Student: The target is a tetratricopeptide repeat protein from Cytophagaceae: MNRREIILSEIKENPQNPFNYYLLAVEERSSGSITSSIEILYELKLNFPDYHPTYYTLAELLYQSDRNTEATSVAEEGIIKAKDLQLLKVSRELEQLILLND

The starting nanobody, numbered sequentially along its chain, is: QVQLVESGGGLVQAGDSLRLACAASGIDENILSLGWFRQAPGKEREYIARIHVIFNTPYYADSVKGRYTISRDNAKNTAYLQMNSLKPEDTANYYCAASPNISPLKDASDYEYWGQGTQVTVSS

Folding the sequences together gives this model.
């Protein structure tokens, strides 16, 4: 059973765990399916808005795909979420991501 | 083996509604998207809508946004296309399609499995 199949099986068993959807996005990215990875991360952001790893990874992938306005918007949303959750290191990392791609 | 069977087509008048169904069998865990396309006489297949199997998130082509609704019944392995405010230009053969990818985009080539189609005819 390949890695993608294992991740999909975990999603079926634990559909409320955002980590498994995040792993699927990472798997799609590593296999070259960039558009699929972005769409999974947008779905993850919609369905699990407090799952903070989504914001950095999605914004980073959007910057790498030359979708800069969209990437900055996602990162800014992530900054708000991180501050609301008292995750100040995460907030600073997202701010730095924006500055690196300015 | 994935098999898709469309139903619900017919002859209606402009302004009417129709609900198409796509019954899927043999769906394995690797099918992640179900979609609807249509083909009017003399034209290429046109993307209409799709829905993620794992997220249940619908997507629509601009030409039908606001008039059509795609949904799924997980228990029946059935996708539905509710078509409202039908116009003569909606006349086409409607096809259900399935893909192992989460991001099949708007091209028919992104879909591996197809139904035989159901005809929708909208008279003025």
């Amino acid at each position: 059973m390949n890695r993608r199949e294992i991740i999909l099986s975990e999603i079926k068993e634990n559909p409320q765990n955002p980590f498994n959807y995040y792993l699927l996005a990472v798997e799609e990215r590593s296999s070259g399916s960039i558009t699929s990875s972005i769409e999974i991360l947008y779905e993850l952001k919609l369905n699990f808005p407090d799952y903070h790893p989504t914001y950095y990874t999605l914004a980073e992938l959007l910057y790498q795909s030359d979708r800069n306005t969209e990437a900055t918007s996602v990162a800014e949303e992530g900054i708000i979420k991180a501050k609301d959750l008292q995750l100040l290191k995460v907030s600073r990392e997202l701010e730095q991501l924006i500055l690196l791609n300015d | 083996q994935v098999q898709l069977v469309e139903s619900g087509g017919g002859l209606v008048q402009a302004g009417d509604s129709l609900r198409l169904a796509c019954a899927a069998s043999g769906i394995d865990e690797n099918i992640l998207s179900l979609g609807w396309f249509r083909q009017a006489p003399g034209k290429e297949r046109e993307y209409i809508a799709r829905i993620h199997v794992i997220f249940n998130t619908p997507y629509y082509a601009d030409s039908v946004k606001g008039r059509y609704t795609i949904s799924r019944d997980n228990a029946k392995n059935t996708a539905y296309l509710q078509m409202n405010s039908l116009k003569p230009e909606d006349t086409a053969n409607y096809y259900c399609a399935a893909s192992p990818n989460i991001s099949p985009l708007k091209d028919a080539s992104d879909y591996e499995y197809w139904g035989q189609g159901t005809q929708v005819t909208v008279s003025s």

None of these binders has been made or assayed; the structures and binding effects are all predictions.

What happens with asparagine in place of the binder's His52 and glycine in place of Ser103?

Tutor: That mutant ranks better and becomes the reference. His52, in CDR2, hydrogen-bonds to target Glu39 and rests against it and Glu43, while Ser103, in CDR3, bonds to Glu39 and meets target Thr35. Both smaller replacements only graze the target, and the binder's Phe55 trades target Ile40 for Asn47. Less crowding may help, but neither mutation can be credited alone.

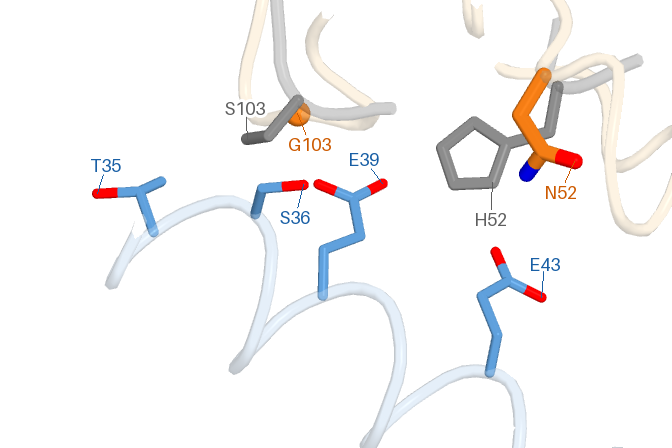
Asparagine in place of His52 and glycine in place of Ser103, with old side chains gray, new ones orange, and target Thr35, Ser36, Glu39 and Glu43 blue. In every panel, a dashed line is a polar contact in that particular model; the text counts only contacts that most of the models share.

Student: And leucine in place of Ile102, in CDR3?

Tutor: It is predicted to bind more tightly, so the leucine stays. Isoleucine lies against target Glu39 and Ile40. Leucine keeps both, reaches Ser36 and adds backbone hydrogen bonds to target Thr35 and Ser36, while the binder's Asn52 gains a bond to Glu39. The two side chains are equal in size, so branching farther from the backbone probably lets the loop settle against this helix.

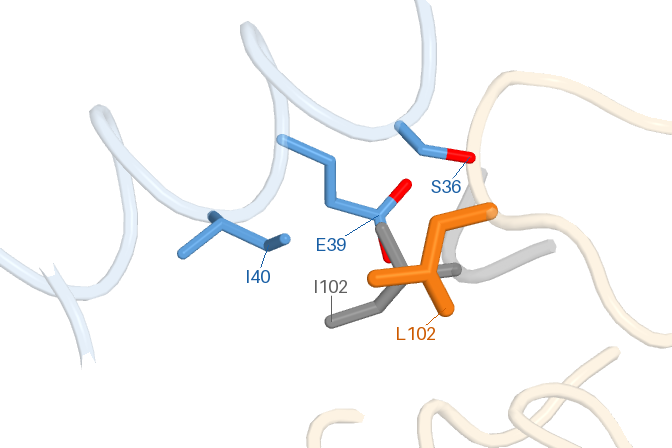
Leucine in place of Ile102, beside target Ser36, Glu39 and Ile40.

Student: What about phenylalanine in place of Arg50, with valine in place of Phe55?

Tutor: This pair ranks far worse, and the reference stands. In CDR2, Arg50 forms a salt bridge with target Glu39, and Phe55 nestles against target Tyr21, Glu43 and Asn47. The model cannot place the mutant reliably. Losing the charge, the broad ring or both could be responsible.

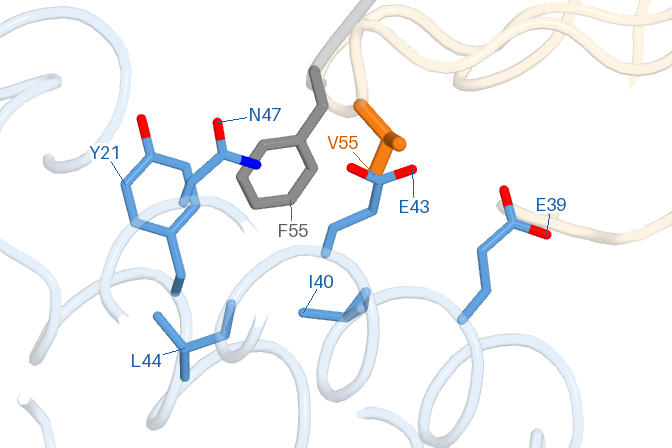
Valine in place of Phe55, overlaid on the reference pose near target Tyr21, Ile40, Glu43 and Asn47.

Student: Suppose we have leucine in place of Asn30 and leucine in place of Phe55.

Tutor: By the model, that is far less likely to bind, and neither is kept. Asn30, in CDR1, hydrogen-bonds to target Arg4 through both backbone and side chain. No dependable complex emerges for the mutant. Leucine cannot make that side-chain bond, and at position 55 it may be a poor substitute for a flat ring.

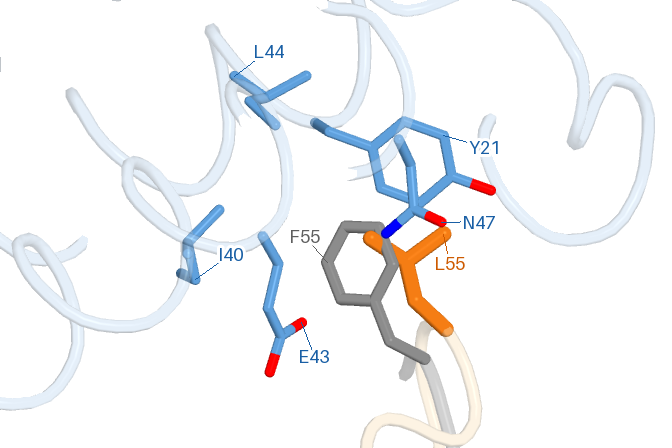
Leucine in place of Phe55, with target Tyr21, Ile40, Glu43, Leu44 and Asn47.

Student: How does isoleucine in place of Phe55 fare, together with serine in place of Pro100?

Tutor: It ranks far lower and is dropped. In the reference, Phe55 sits against target Tyr21, Glu43 and Asn47, and Pro100 in CDR3 makes a backbone hydrogen bond to target Arg4. The mutant's placement is uncertain. Serine may loosen a loop that proline stiffens, and the aromatic ring is again missing, though never as the only change.

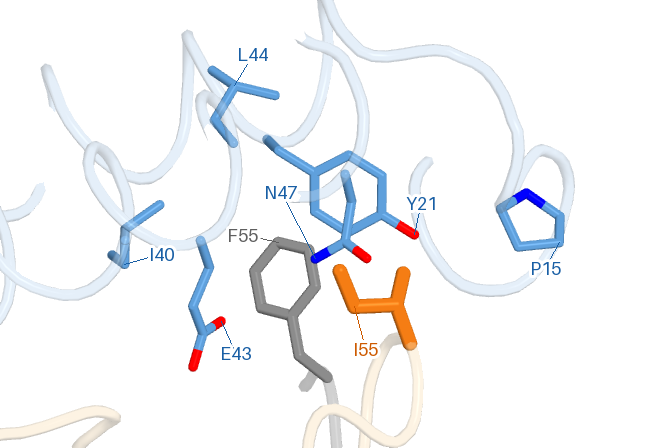
Isoleucine in place of Phe55, with target Pro15, Tyr21, Ile40, Glu43 and Asn47.

Student: And lysine in place of Arg50, plus leucine in place of Thr57?

Tutor: Predicted binding is far weaker, so the reference is unchanged. Arg50 pairs with target Glu39, and Thr57, also in CDR2, hydrogen-bonds to target Glu43. There is no trustworthy mutant structure to compare. Lysine keeps the charge but lacks arginine's flat, forked tip, and leucine has no hydroxyl, so either might suit these glutamates poorly.

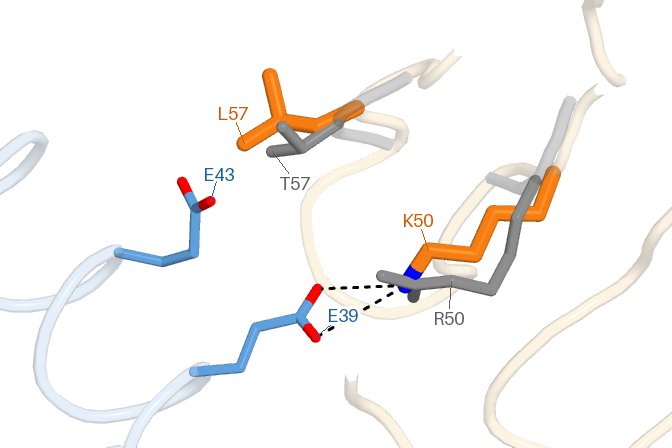
Lysine in place of Arg50 and leucine in place of Thr57, with target Glu39 and Glu43.

Student: What comes of asparagine in place of Thr57 and tyrosine in place of Asn101?

Tutor: The mutant ranks far worse and is set aside. Asn57 keeps threonine's contacts with target Glu43, and Tyr101 in CDR3 leans on target Ser33 and Ser36, which Asn101 only skims. Elsewhere in the binder, however, Asn52 switches its bond from target Glu39 to Glu43, Tyr59 loses packing against Glu39, and Leu102 loses packing against Ser36. The cost may lie in these disturbed neighbours.

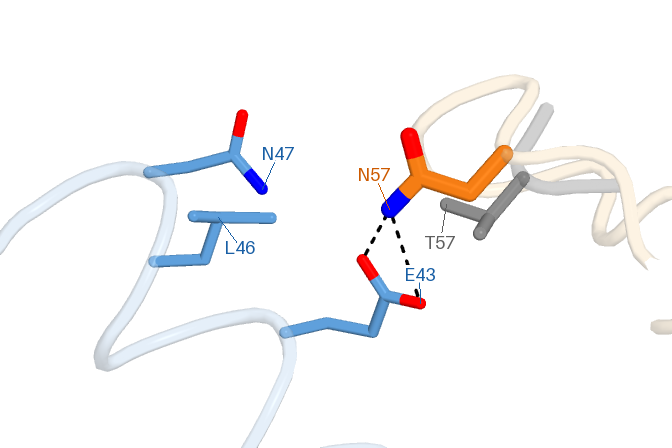
Asparagine in place of Thr57, near target Glu43, Leu46 and Asn47.

Student: What about serine in place of Glu29 and proline in place of Ile54?

Tutor: That ranks higher, and both mutations enter the reference. In CDR1, Glu29 hardly reaches target Leu8 and Lys12, whereas serine fits against target Glu5 and Leu8. In CDR2, position 54 shifts from target Tyr21 to Leu24. The binder's Phe55 exchanges target Asn47 for Ile40 and Leu44, although its Tyr59 loses a hydrogen bond to Glu39. Removing a negative charge near Glu5 could help, as could the more hydrophobic seat for Phe55.

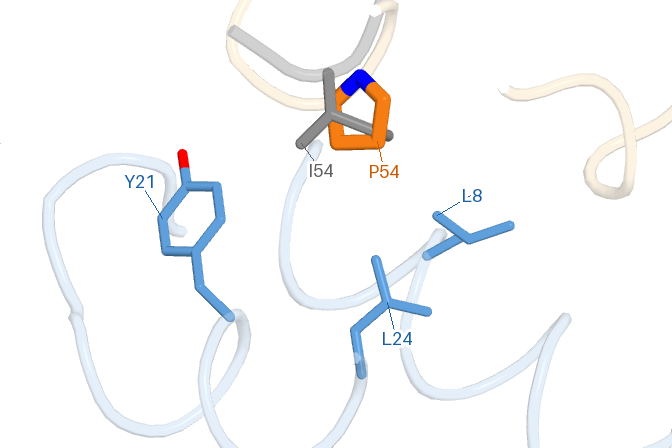
Proline in place of Ile54, with target Leu8, Tyr21 and Leu24.

Student: And arginine in place of Ser29, with lysine in place of Leu102?

Tutor: The model finds this far less likely to bind, so both are discarded. Ser29 touches target Glu5 and Leu8, and Leu102 covers target Ser36, Glu39 and Ile40; the mutant finds no convincing position. Nearby glutamates do not guarantee that positive charges help. Arginine may be too bulky, or lysine may bury its charge beside Ile40.

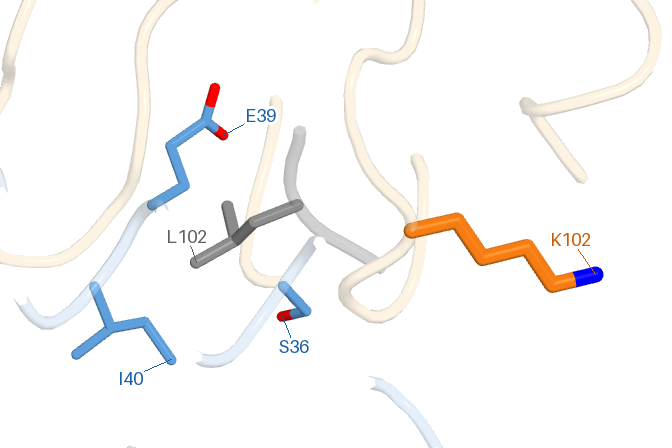
Lysine in place of Leu102, with target Ser36, Glu39 and Ile40.

Student: How about glutamate in place of Gly103 and phenylalanine in place of Pro104?

Tutor: This CDR3 pair ranks far lower and is not retained. Gly103 has a backbone hydrogen bond to target Glu39, which glutamate gives up while lying against target Thr35 and Ser36. Phe104, like the proline, makes only glancing contact. The binder's Asn52 and Tyr59 also lose contacts with Glu39. Charge repulsion or a reshaped loop could explain that retreat.

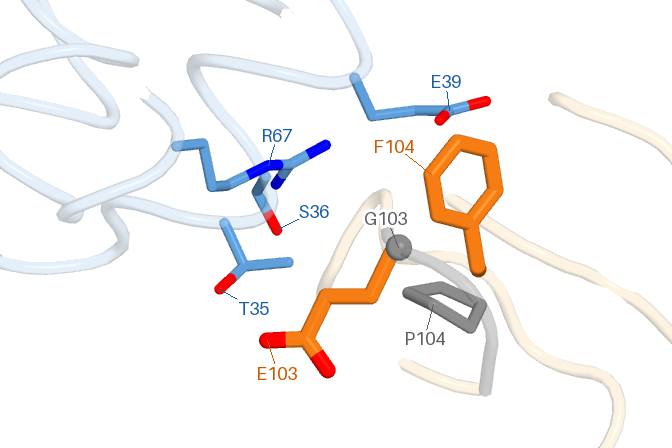
Glutamate in place of Gly103 and phenylalanine in place of Pro104, with target Thr35, Ser36, Glu39 and Arg67.

Student: What does serine in place of Asn30 do by itself?

Tutor: It ranks about the same, and the reference keeps asparagine. Both residues make a backbone hydrogen bond to target Arg4, which suggests that asparagine's side-chain amide is dispensable at this stage.

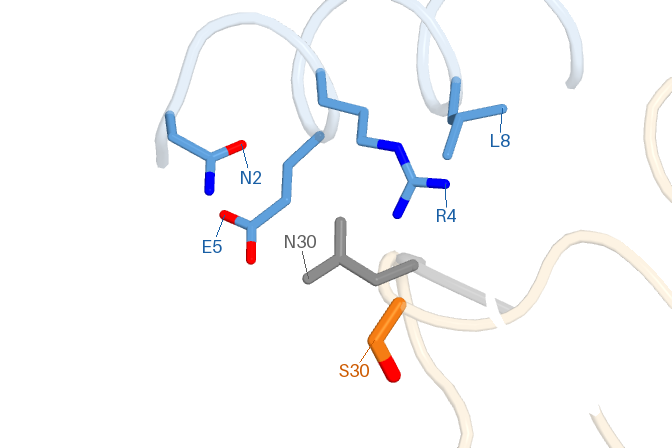
Serine in place of Asn30, near target Asn2, Arg4, Glu5 and Leu8.

Student: And tyrosine in place of Phe55, with valine in place of Thr57?

Tutor: That is predicted to bind far more weakly, and neither carries forward. Phe55 sits among target Tyr21, Ile40, Glu43 and Leu44, while Thr57 bonds to Glu43. The mutant's arrangement is too uncertain to read. Tyrosine adds a hydroxyl in a largely hydrophobic spot, and valine removes one facing a carboxylate, so either could matter despite the similar shapes.

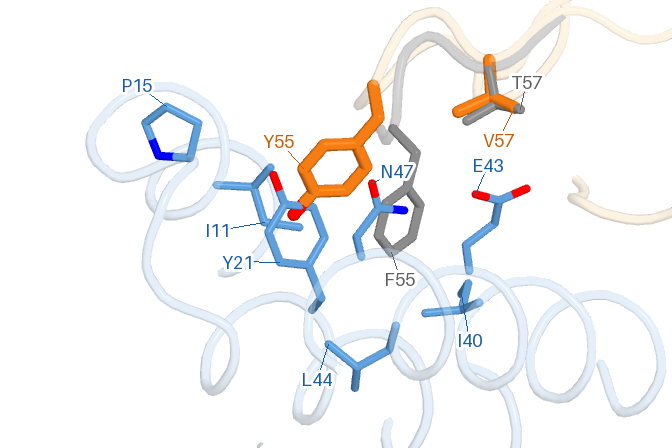
Tyrosine in place of Phe55 and valine in place of Thr57, overlaid on the reference pose near target Tyr21, Ile40, Glu43 and Leu44.

Student: What happens with leucine in place of Pro54 and histidine in place of Asn101?

Tutor: It ranks better and takes over as the reference. Leu54 touches both Tyr21 and Leu24 of the target, where proline meets only Leu24. His101 hydrogen-bonds to target Glu28 and Ser33, replacing asparagine's faint contacts. The binder's Asn52 adds a bond to target Glu43 and its Phe55 reaches target Asn47 and Phe48, though Ser29 and Leu32 in CDR1 lose packing. Broader hydrophobic cover and the new polar bonds may both contribute.

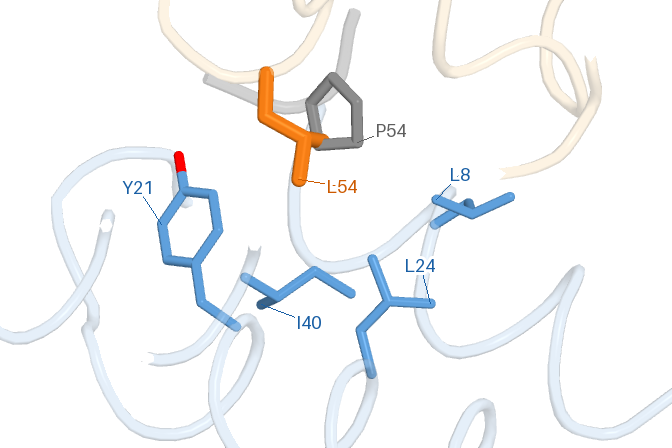
Leucine in place of Pro54, with target Leu8, Tyr21, Leu24 and Ile40.

Student: And tyrosine in place of Leu102, with histidine in place of Gly103?

Tutor: This mutant ranks lower, so the reference holds. Tyrosine keeps leucine's contacts and adds a hydrogen bond to target Glu43. Histidine, though, loses glycine's backbone bonds to target Thr35 and Glu39, and the binder's Asn52 and Tyr59 each lose a contact with Glu39. The gains around Glu43 apparently do not compensate.

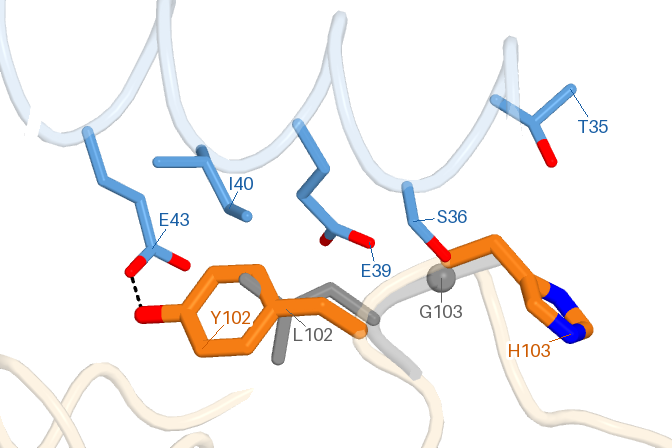
Tyrosine in place of Leu102 and histidine in place of Gly103, with target Thr35, Ser36, Glu39, Ile40 and Glu43.

Student: What about asparagine in place of Leu102 alone?

Tutor: It is predicted to bind more weakly, and leucine remains. Asparagine keeps the backbone bond to target Ser36 and touches the same Ser36, Glu39 and Ile40. The binder's Tyr59 loses its bond to Glu39, despite some added packing elsewhere in CDR2. A polar amide is probably a poorer partner for Ile40 than leucine's hydrocarbon.

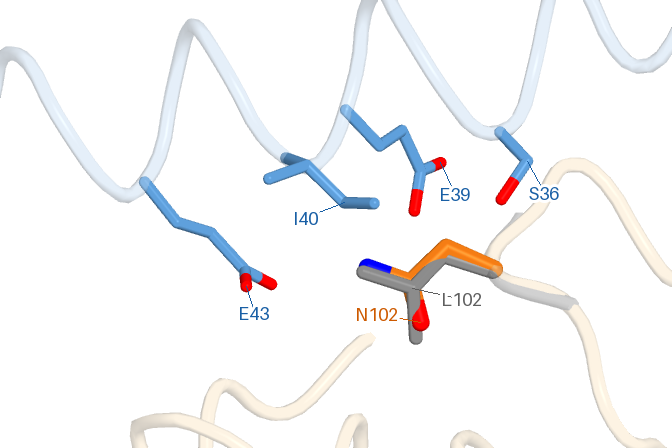
Asparagine in place of Leu102, with target Ser36, Glu39, Ile40 and Glu43.

Student: And aspartate in place of Asn30, with threonine in place of Gly103?

Tutor: The pair ranks far worse and is not adopted. Asp30 keeps the backbone bond to target Arg4 and adds a salt bridge. But Thr103 loses glycine's backbone bonds to target Thr35 and Glu39, and the binder's Asn52 and Tyr59 both let go of Glu39. That network seems to matter more than the added charge pair.

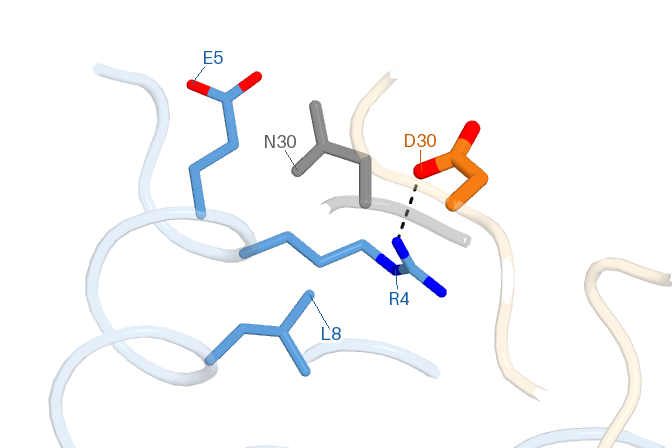
Aspartate in place of Asn30, with target Arg4, Glu5 and Leu8.

Student: Which design ranks highest overall?

Tutor: The current reference, which ranks far better than the start and has a confidently predicted interface. It carries Ser29, Asn52, Leu54, His101, Leu102 and Gly103, and its sequence is: QVQLVESGGGLVQAGDSLRLACAASGIDSNILSLGWFRQAPGKEREYIARINVLFNTPYYADSVKGRYTISRDNAKNTAYLQMNSLKPEDTANYYCAASPHLGPLKDASDYEYWGQGTQVTVSS

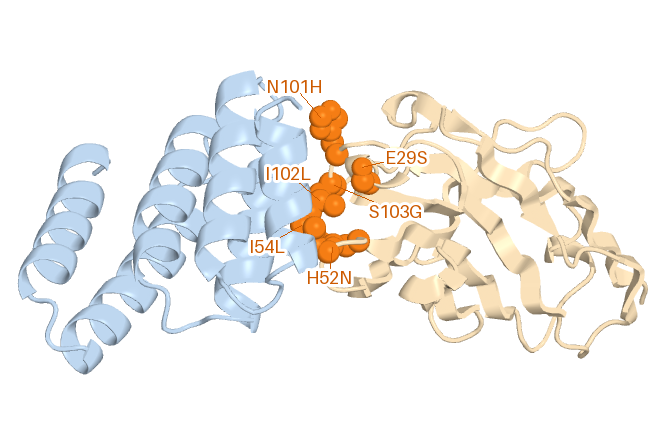
The whole final complex, with the target pale blue, the binder pale orange and the side chains that differ from the start as orange spheres.

Student: So what does this target want from a binder?

Tutor: The predictions favor a polar network around target Glu39 and Glu43, supplied by the binder's positively charged Arg50 and hydrogen-bonding Asn52, Thr57 and Tyr59. Beside it they favor hydrophobic side chains: Leu54 on target Tyr21 and Leu24, the Phe55 ring by target Tyr21 and Phe48, and Leu102 on target Ile40. The binder's Gly103 bonds through its backbone to target Thr35 and Glu39, its His101 offers a polar partner to target Glu28 and Ser33, and its positions 30 and 100 hold target Arg4 through backbone bonds.

Leucine at 102 has the clearest support, since single mutations isolate it, and position 30 tolerates serine. The other preferences rest on paired mutations or on contacts alone. With that caution, the predictions argue against replacing Arg50 or Phe55, removing the hydroxyl of Thr57, putting a polar or charged residue at 102, or enlarging Gly103, and against gaining a contact elsewhere at the expense of the network around target Glu39.